# Covering a Helix-and-Strand Patch on a FeoA Family Protein

## What surface does the binder cover?

The target is a bacterial FeoA family protein, and the binder is a nanobody. The covered surface pairs a greasy patch, formed by helix residues and a neighboring strand, with a more polar strand edge that offers charged side chains and exposed backbone. Both the structures and the binding outcomes described here are calculated, not measured, and only experiments could confirm them.

Target sequence: MPLIFAEKGKSCFITDIQGRDKTKTFLSSLGFIPGNEVMVVSEVSGNLIVMVQGSRLAVDRNLATRIHVA

Starting nanobody sequence: QVQLVESGGGLVQAGGSLRLSCTASGRTVNDLAMAWFRQAPGKERDRVSAIGPGISVMWYHDSVKGRFTISRDNAKNTVYLQMNSLKPEDTAVYYCAALTDPGPFLGDNYDYWGQGTQVTVSS

Residues are numbered sequentially along each chain, not by an antibody scheme.

## How does the starting design sit on it?

The second and third binding loops, CDR2 and CDR3, do most of the work. From CDR2, the binder's Pro53 and Val57 meet the target's Phe26, and Val57 also reaches the target's Leu30 and Leu57. Ile55 touches the target's Asp60 and Leu63. Ser56 and Met58 form backbone-to-backbone hydrogen bonds with the target's Asp60 and Ala58, while Trp59 covers the target's Leu57.

From CDR3, Pro102 and Phe105 meet Phe26, Phe105 also touches Leu30, and Leu106 rests on Leu30 and Leu57. In the framework, Asp62 forms a salt bridge with the target's Arg56, and Lys65 lies close to that same arginine despite the like charge. This design is the first baseline.

## Isoleucine 55 to valine

What does a slightly smaller side chain do in the middle of CDR2?

Prediction: the variant is a better predicted binder than the baseline, so valine 55 is carried forward. Ile55 touches the target's Asp60 and Leu63, and Val55 touches the same two. Valine keeps the greasy, branched character in a smaller form, but the contacts themselves do not explain the gain.

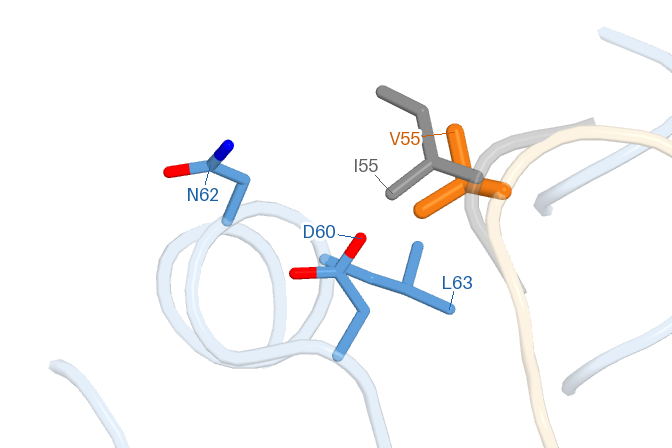
Isoleucine 55 to valine, with the old side chain in gray, the new one in orange and the target's Asp60, Asn62 and Leu63 in blue. Only one of the repeated predictions is pictured each time, with dashes for its possible hydrogen bonds; a bond that most other predictions lack is treated as absent in the text.

## Serine 56 to glycine with leucine 106 to glutamine

Can CDR2 lose a side chain while CDR3 swaps a greasy one for a polar one?

Prediction: this variant comes out far behind the baseline, which stays as it was. Ser56 pairs with the target's Asp60 through its backbone, and Leu106 covers the target's Leu30 and Leu57. The model settles on no reliable arrangement for the variant. Glutamine's polarity may suit that greasy spot poorly, but the two substitutions are not separated.

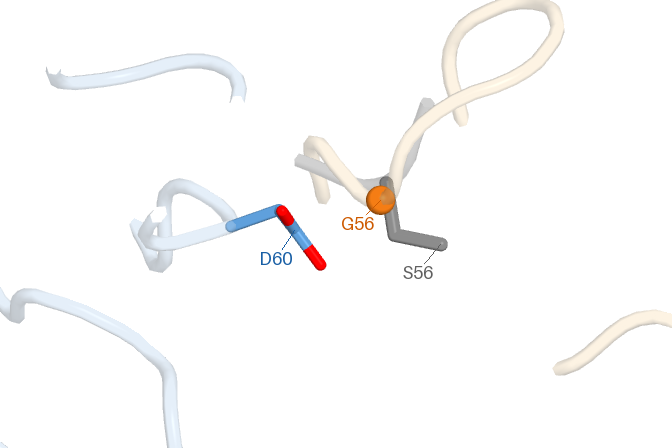
Serine 56 to glycine, beside the target's Asp60.

## Proline 53 to leucine with serine 56 to phenylalanine

What if two CDR2 positions both take larger greasy side chains?

Prediction: the pair is predicted to impair binding strongly, and neither substitution is kept. In the baseline, Pro53 rests on the target's Phe26 and Ser56 makes its backbone bond to Asp60. The new contacts cannot be read with confidence. Added bulk may disturb the fit, though either change could be responsible.

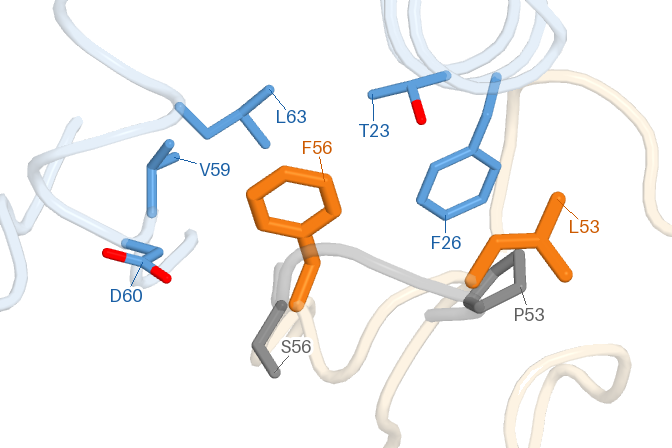
Proline 53 to leucine and serine 56 to phenylalanine, laid onto the earlier design's pose, near the target's Thr23, Phe26, Val59, Asp60 and Leu63.

## Serine 56 to asparagine

How does a longer polar side chain fare at position 56?

Prediction: this variant is more likely to bind, by the model, and becomes the new baseline with asparagine 56. The backbone bond to the target's Asp60 remains, and the residue now also packs against Asp60. Nearby, Val55 trades Asp60 and Leu63 for Thr23 and Phe26, while Val57 loses Leu30. A likely reason for the gain is that a polar side chain suits a charged neighbor.

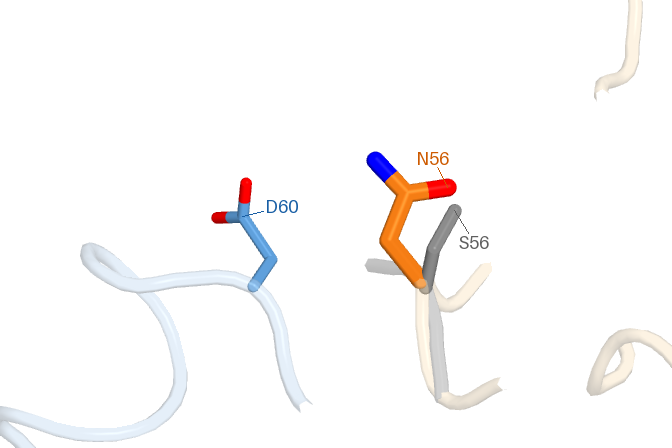
Serine 56 to asparagine, beside the target's Asp60.

## Methionine 58 to lysine

Can a positive charge replace a greasy side chain at position 58?

Prediction: the variant is a far poorer predicted binder, and methionine 58 stays. Met58 pairs with the backbone of the target's Ala58 and also covers that small residue. With lysine, the modelled arrangement is too uncertain to show what replaces those contacts. Lysine's charge probably gains little from a nonpolar alanine.

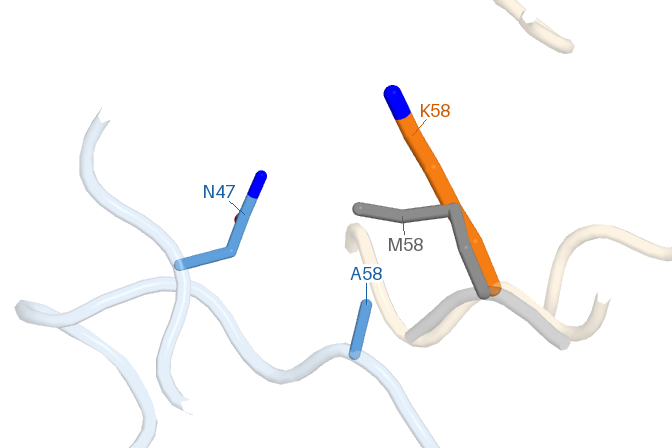
Methionine 58 to lysine, near the target's Asn47 and Ala58.

## Valine 55 to alanine with leucine 106 to tryptophan

Does trimming CDR2 while enlarging CDR3 keep the surface covered?

Prediction: the variant is predicted to bind much more weakly than the baseline, which is retained. Val55 touches the target's Thr23 and Phe26, and Leu106 covers Leu30 and Leu57. No trustworthy replacement contacts emerge. The cause may be too little side chain at one site, too much at the other, or both.

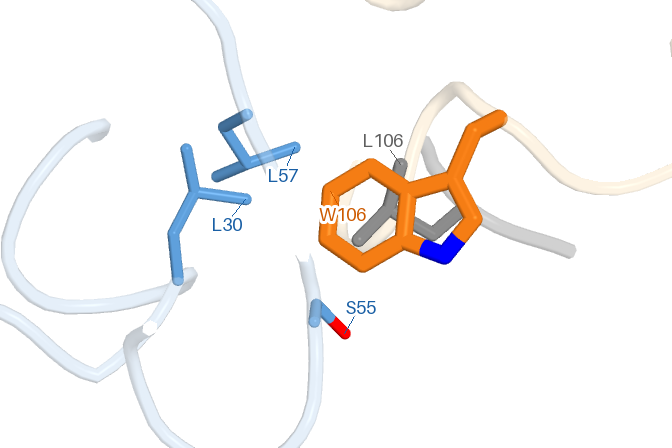
Leucine 106 to tryptophan, near the target's Leu30, Ser55 and Leu57.

## Proline 53 to valine with leucine 106 to tyrosine

Could a different greasy residue at 53 work alongside an aromatic one at 106?

Prediction: this pair falls far behind the baseline, so both original residues remain. Pro53 meets the target's Phe26, while Leu106 covers Leu30 and Leu57. The variant's placement is unclear in the model. Tyrosine is larger and more polar than leucine, which may matter, but the proline change is an equally open explanation.

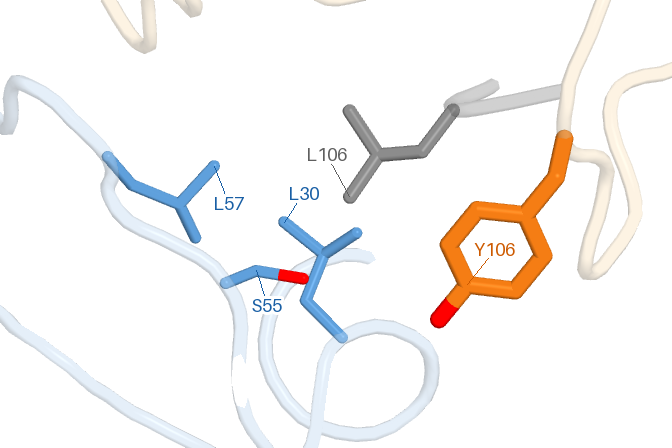
Leucine 106 to tyrosine, laid onto the earlier design's pose, near the target's Leu30, Ser55 and Leu57.

## Glycine 52 to serine

What does a small polar side chain do where CDR2 has none?

Prediction: the variant is far less likely to bind, by the model, and glycine 52 stays. Gly52 only grazes the target's Phe26, whereas Ser52 makes fuller contact with it. Val55 also gains Leu63 but loses Thr23, and Val57 regains Leu30. These contacts look no poorer overall, so they do not explain the drop.

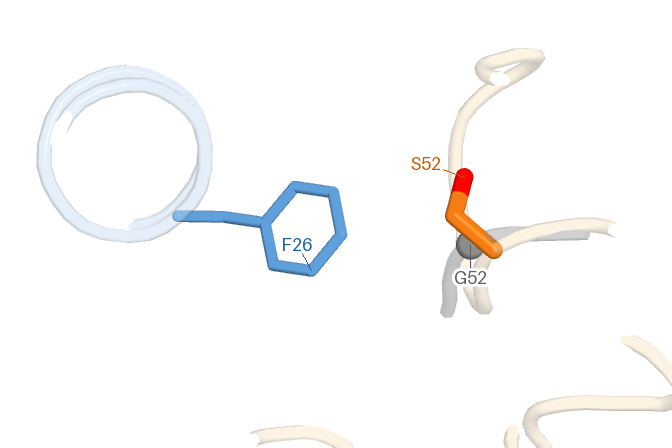
Glycine 52 to serine, beside the target's Phe26.

## Phenylalanine 105 to valine

Can a smaller greasy residue stand in for the CDR3 aromatic?

Prediction: the substitution is predicted to impair binding severely, and the baseline keeps phenylalanine 105. That ring lies against the target's Phe26 and Leu30. The model gives no dependable view of valine's contacts. Valine is smaller and has no aromatic ring, so it probably covers this greasy pair less well.

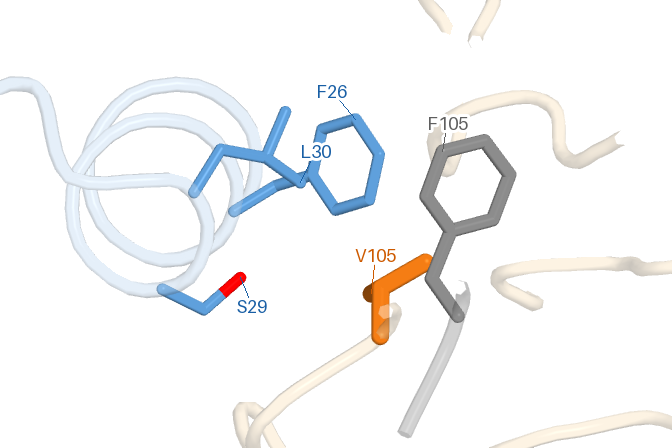
Phenylalanine 105 to valine, near the target's Phe26, Ser29 and Leu30.

## Alanine 33 to valine

Does a modest size increase matter at a CDR1 position away from the target?

Prediction: the variant comes out far behind, and alanine 33 remains in the baseline. Ala33 has no steady contact with the target, so no direct contact is being lost. The bulkier valine may disturb the binder's own packing, but the contacts cannot confirm that.

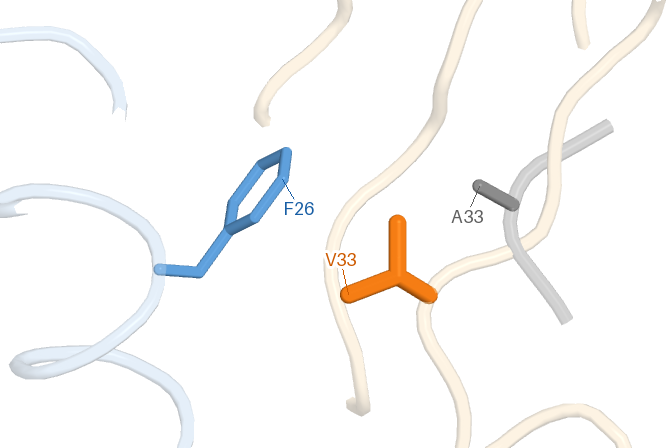
Alanine 33 to valine, with the target's Phe26.

## Glycine 52 to methionine

Would a long, flexible greasy side chain do better at position 52?

Prediction: this is a much poorer predicted binder than the baseline, and the glycine is kept. Gly52 barely meets the target's Phe26, and methionine's contacts cannot be assigned reliably. As serine also fares badly here, a plausible reading is that the site has little tolerance for any side chain.

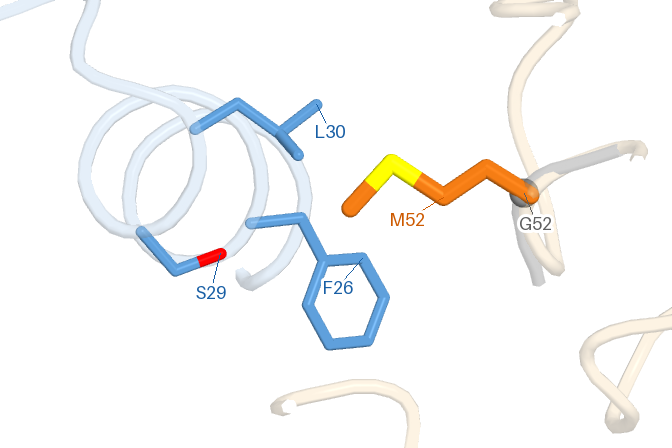
Glycine 52 to methionine, near the target's Phe26, Ser29 and Leu30.

## Glycine 52 to valine

And a compact, branched greasy side chain at the same position?

Prediction: the variant is predicted to bind far more weakly, leaving glycine 52 in place. The slight brush with the target's Phe26 gives way to an uncertain arrangement. Small polar, long greasy and branched greasy side chains all lose here, which again suggests that added size is the shared problem.

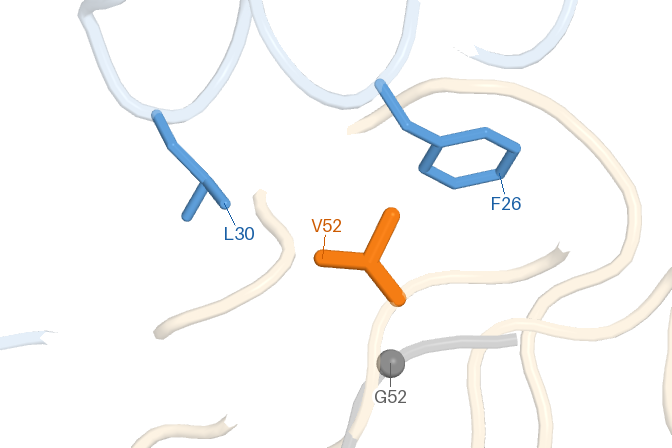
Glycine 52 to valine, near the target's Phe26 and Leu30.

## Phenylalanine 105 to leucine

Is leucine, larger than valine but still not aromatic, enough at position 105?

Prediction: no, the variant ranks far behind the baseline, and phenylalanine 105 stays. Phe105 covers the target's Phe26 and Leu30, and leucine's replacement contacts remain unresolved. Leucine is also greasy, so greasiness alone seems insufficient; the aromatic ring probably matters.

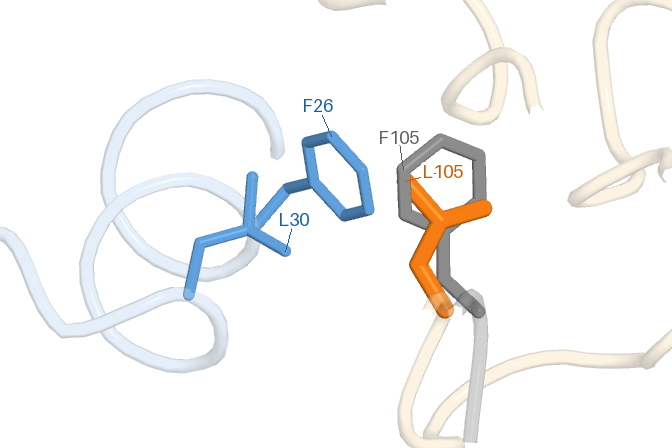
Phenylalanine 105 to leucine, near the target's Phe26 and Leu30.

## Valine 57 to leucine with glycine 103 to serine

What happens when CDR2 gains greasy reach and CDR3 gains a small polar side chain?

Prediction: the pair is predicted to improve binding greatly, and both substitutions enter the new baseline. Val57 touches the target's Phe26 and Leu57; the binder's Leu57 touches both and adds Leu30, Val59 and Leu63. Asn56 also gains a further hydrogen bond to Asp60. Residue 103 has no steady target contact before or after. Leucine's extra size plausibly helps, but this variant alone cannot divide the credit.

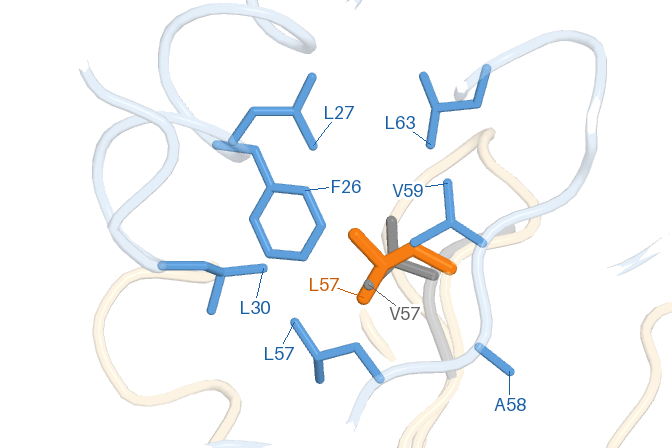
Valine 57 to leucine, near the target's Phe26, Leu27, Leu30, Leu57, Ala58, Val59 and Leu63.

## Asparagine 56 to glycine with proline 102 to histidine

Can position 56 give up its side chain while CDR3 takes on a polar ring?

Prediction: the variant is a far poorer predicted binder, and the baseline is unchanged. Asn56 bonds to the target's Asp60 through its backbone, with a further hydrogen bond and packing there, and Pro102 rests on Phe26. The new arrangement is not modelled confidently. Glycine cannot supply asparagine's polar side chain, but histidine may share the blame.

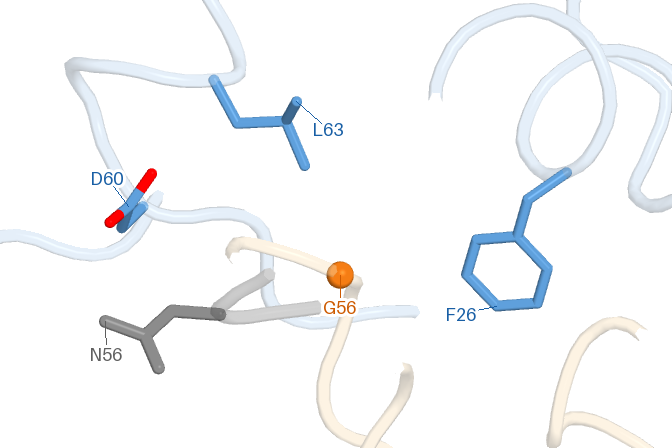
Asparagine 56 to glycine, laid onto the earlier design's pose, near the target's Phe26, Asp60 and Leu63.

## Leucine 57 to valine

With serine 103 still present, what does restoring valine at 57 do?

Prediction: the variant is less likely to bind, by the model, so leucine 57 stays. Valine keeps the target's Phe26 and Leu57 but loses Leu30, Val59 and Leu63, and Asn56 loses its additional hydrogen bond to Asp60. This isolates position 57: leucine's larger greasy side chain appears to contribute to the earlier gain. Serine 103's own share remains unknown.

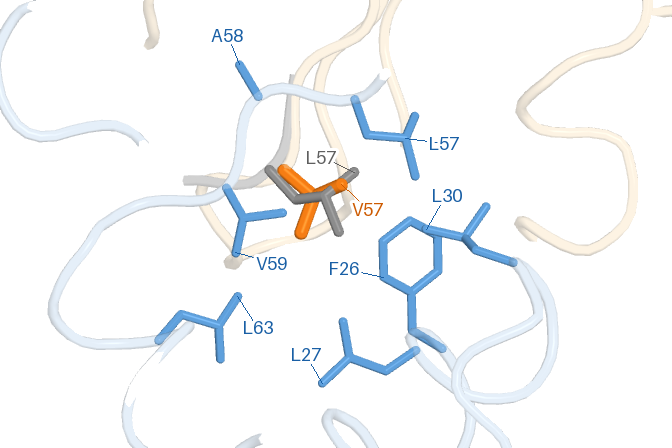
Leucine 57 to valine, near the target's Phe26, Leu27, Leu30, Leu57, Ala58, Val59 and Leu63.

## Which design does the model rank highest?

The best predicted binder carries valine 55, asparagine 56, leucine 57 and serine 103, and it comes out far ahead of the starting design.

Final nanobody sequence: QVQLVESGGGLVQAGGSLRLSCTASGRTVNDLAMAWFRQAPGKERDRVSAIGPGVNLMWYHDSVKGRFTISRDNAKNTVYLQMNSLKPEDTAVYYCAALTDPSPFLGDNYDYWGQGTQVTVSS

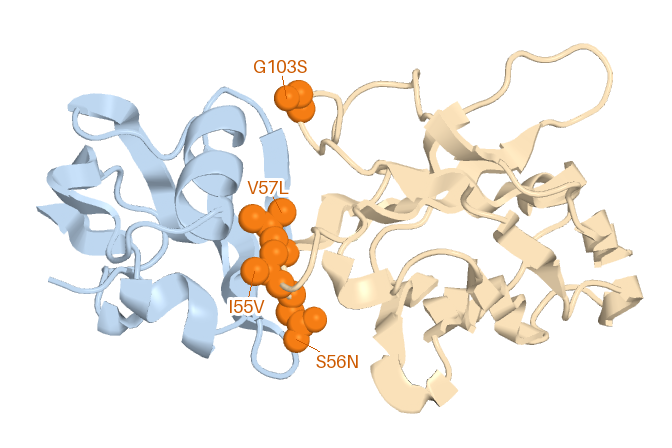
The whole final complex, with the target in pale blue, the binder in pale orange and the side chains that differ from the start as orange spheres.

## What does this target want from a binder?

The predictions favor a greasy center in CDR2. Leucine at 57 spans the target's Phe26, Leu30, Leu57, Val59 and Leu63, and is preferred to valine. At 55, valine is preferred to isoleucine; alanine appears only in a losing pair, so its own effect is uncertain.

Beside that center, position 56 favors asparagine over serine, next to the target's Asp60. Glycine and phenylalanine there appear only in losing pairs. Position 58 favors methionine over lysine, against the target's Ala58. Glycine 52 is best left bare, since serine, methionine and valine all lose heavily, and alanine 33 is preferred to valine even without touching the target.

In CDR3, phenylalanine 105 is favored over both valine and leucine against Phe26 and Leu30. Leucine 106 seems worth keeping, as do prolines 53 and 102, but their replacements were only tried in combinations. Tryptophan 59, on the target's Leu57, and aspartate 62, paired with Arg56, are untested but have sensible contacts. Lysine 65, near that same arginine, is an untested like-charge pairing.

The predictions therefore advise against adding bulk at 52, charge at 58 or a non-aromatic residue at 105, and favor well-fitted greasy side chains beside a polar contact to Asp60.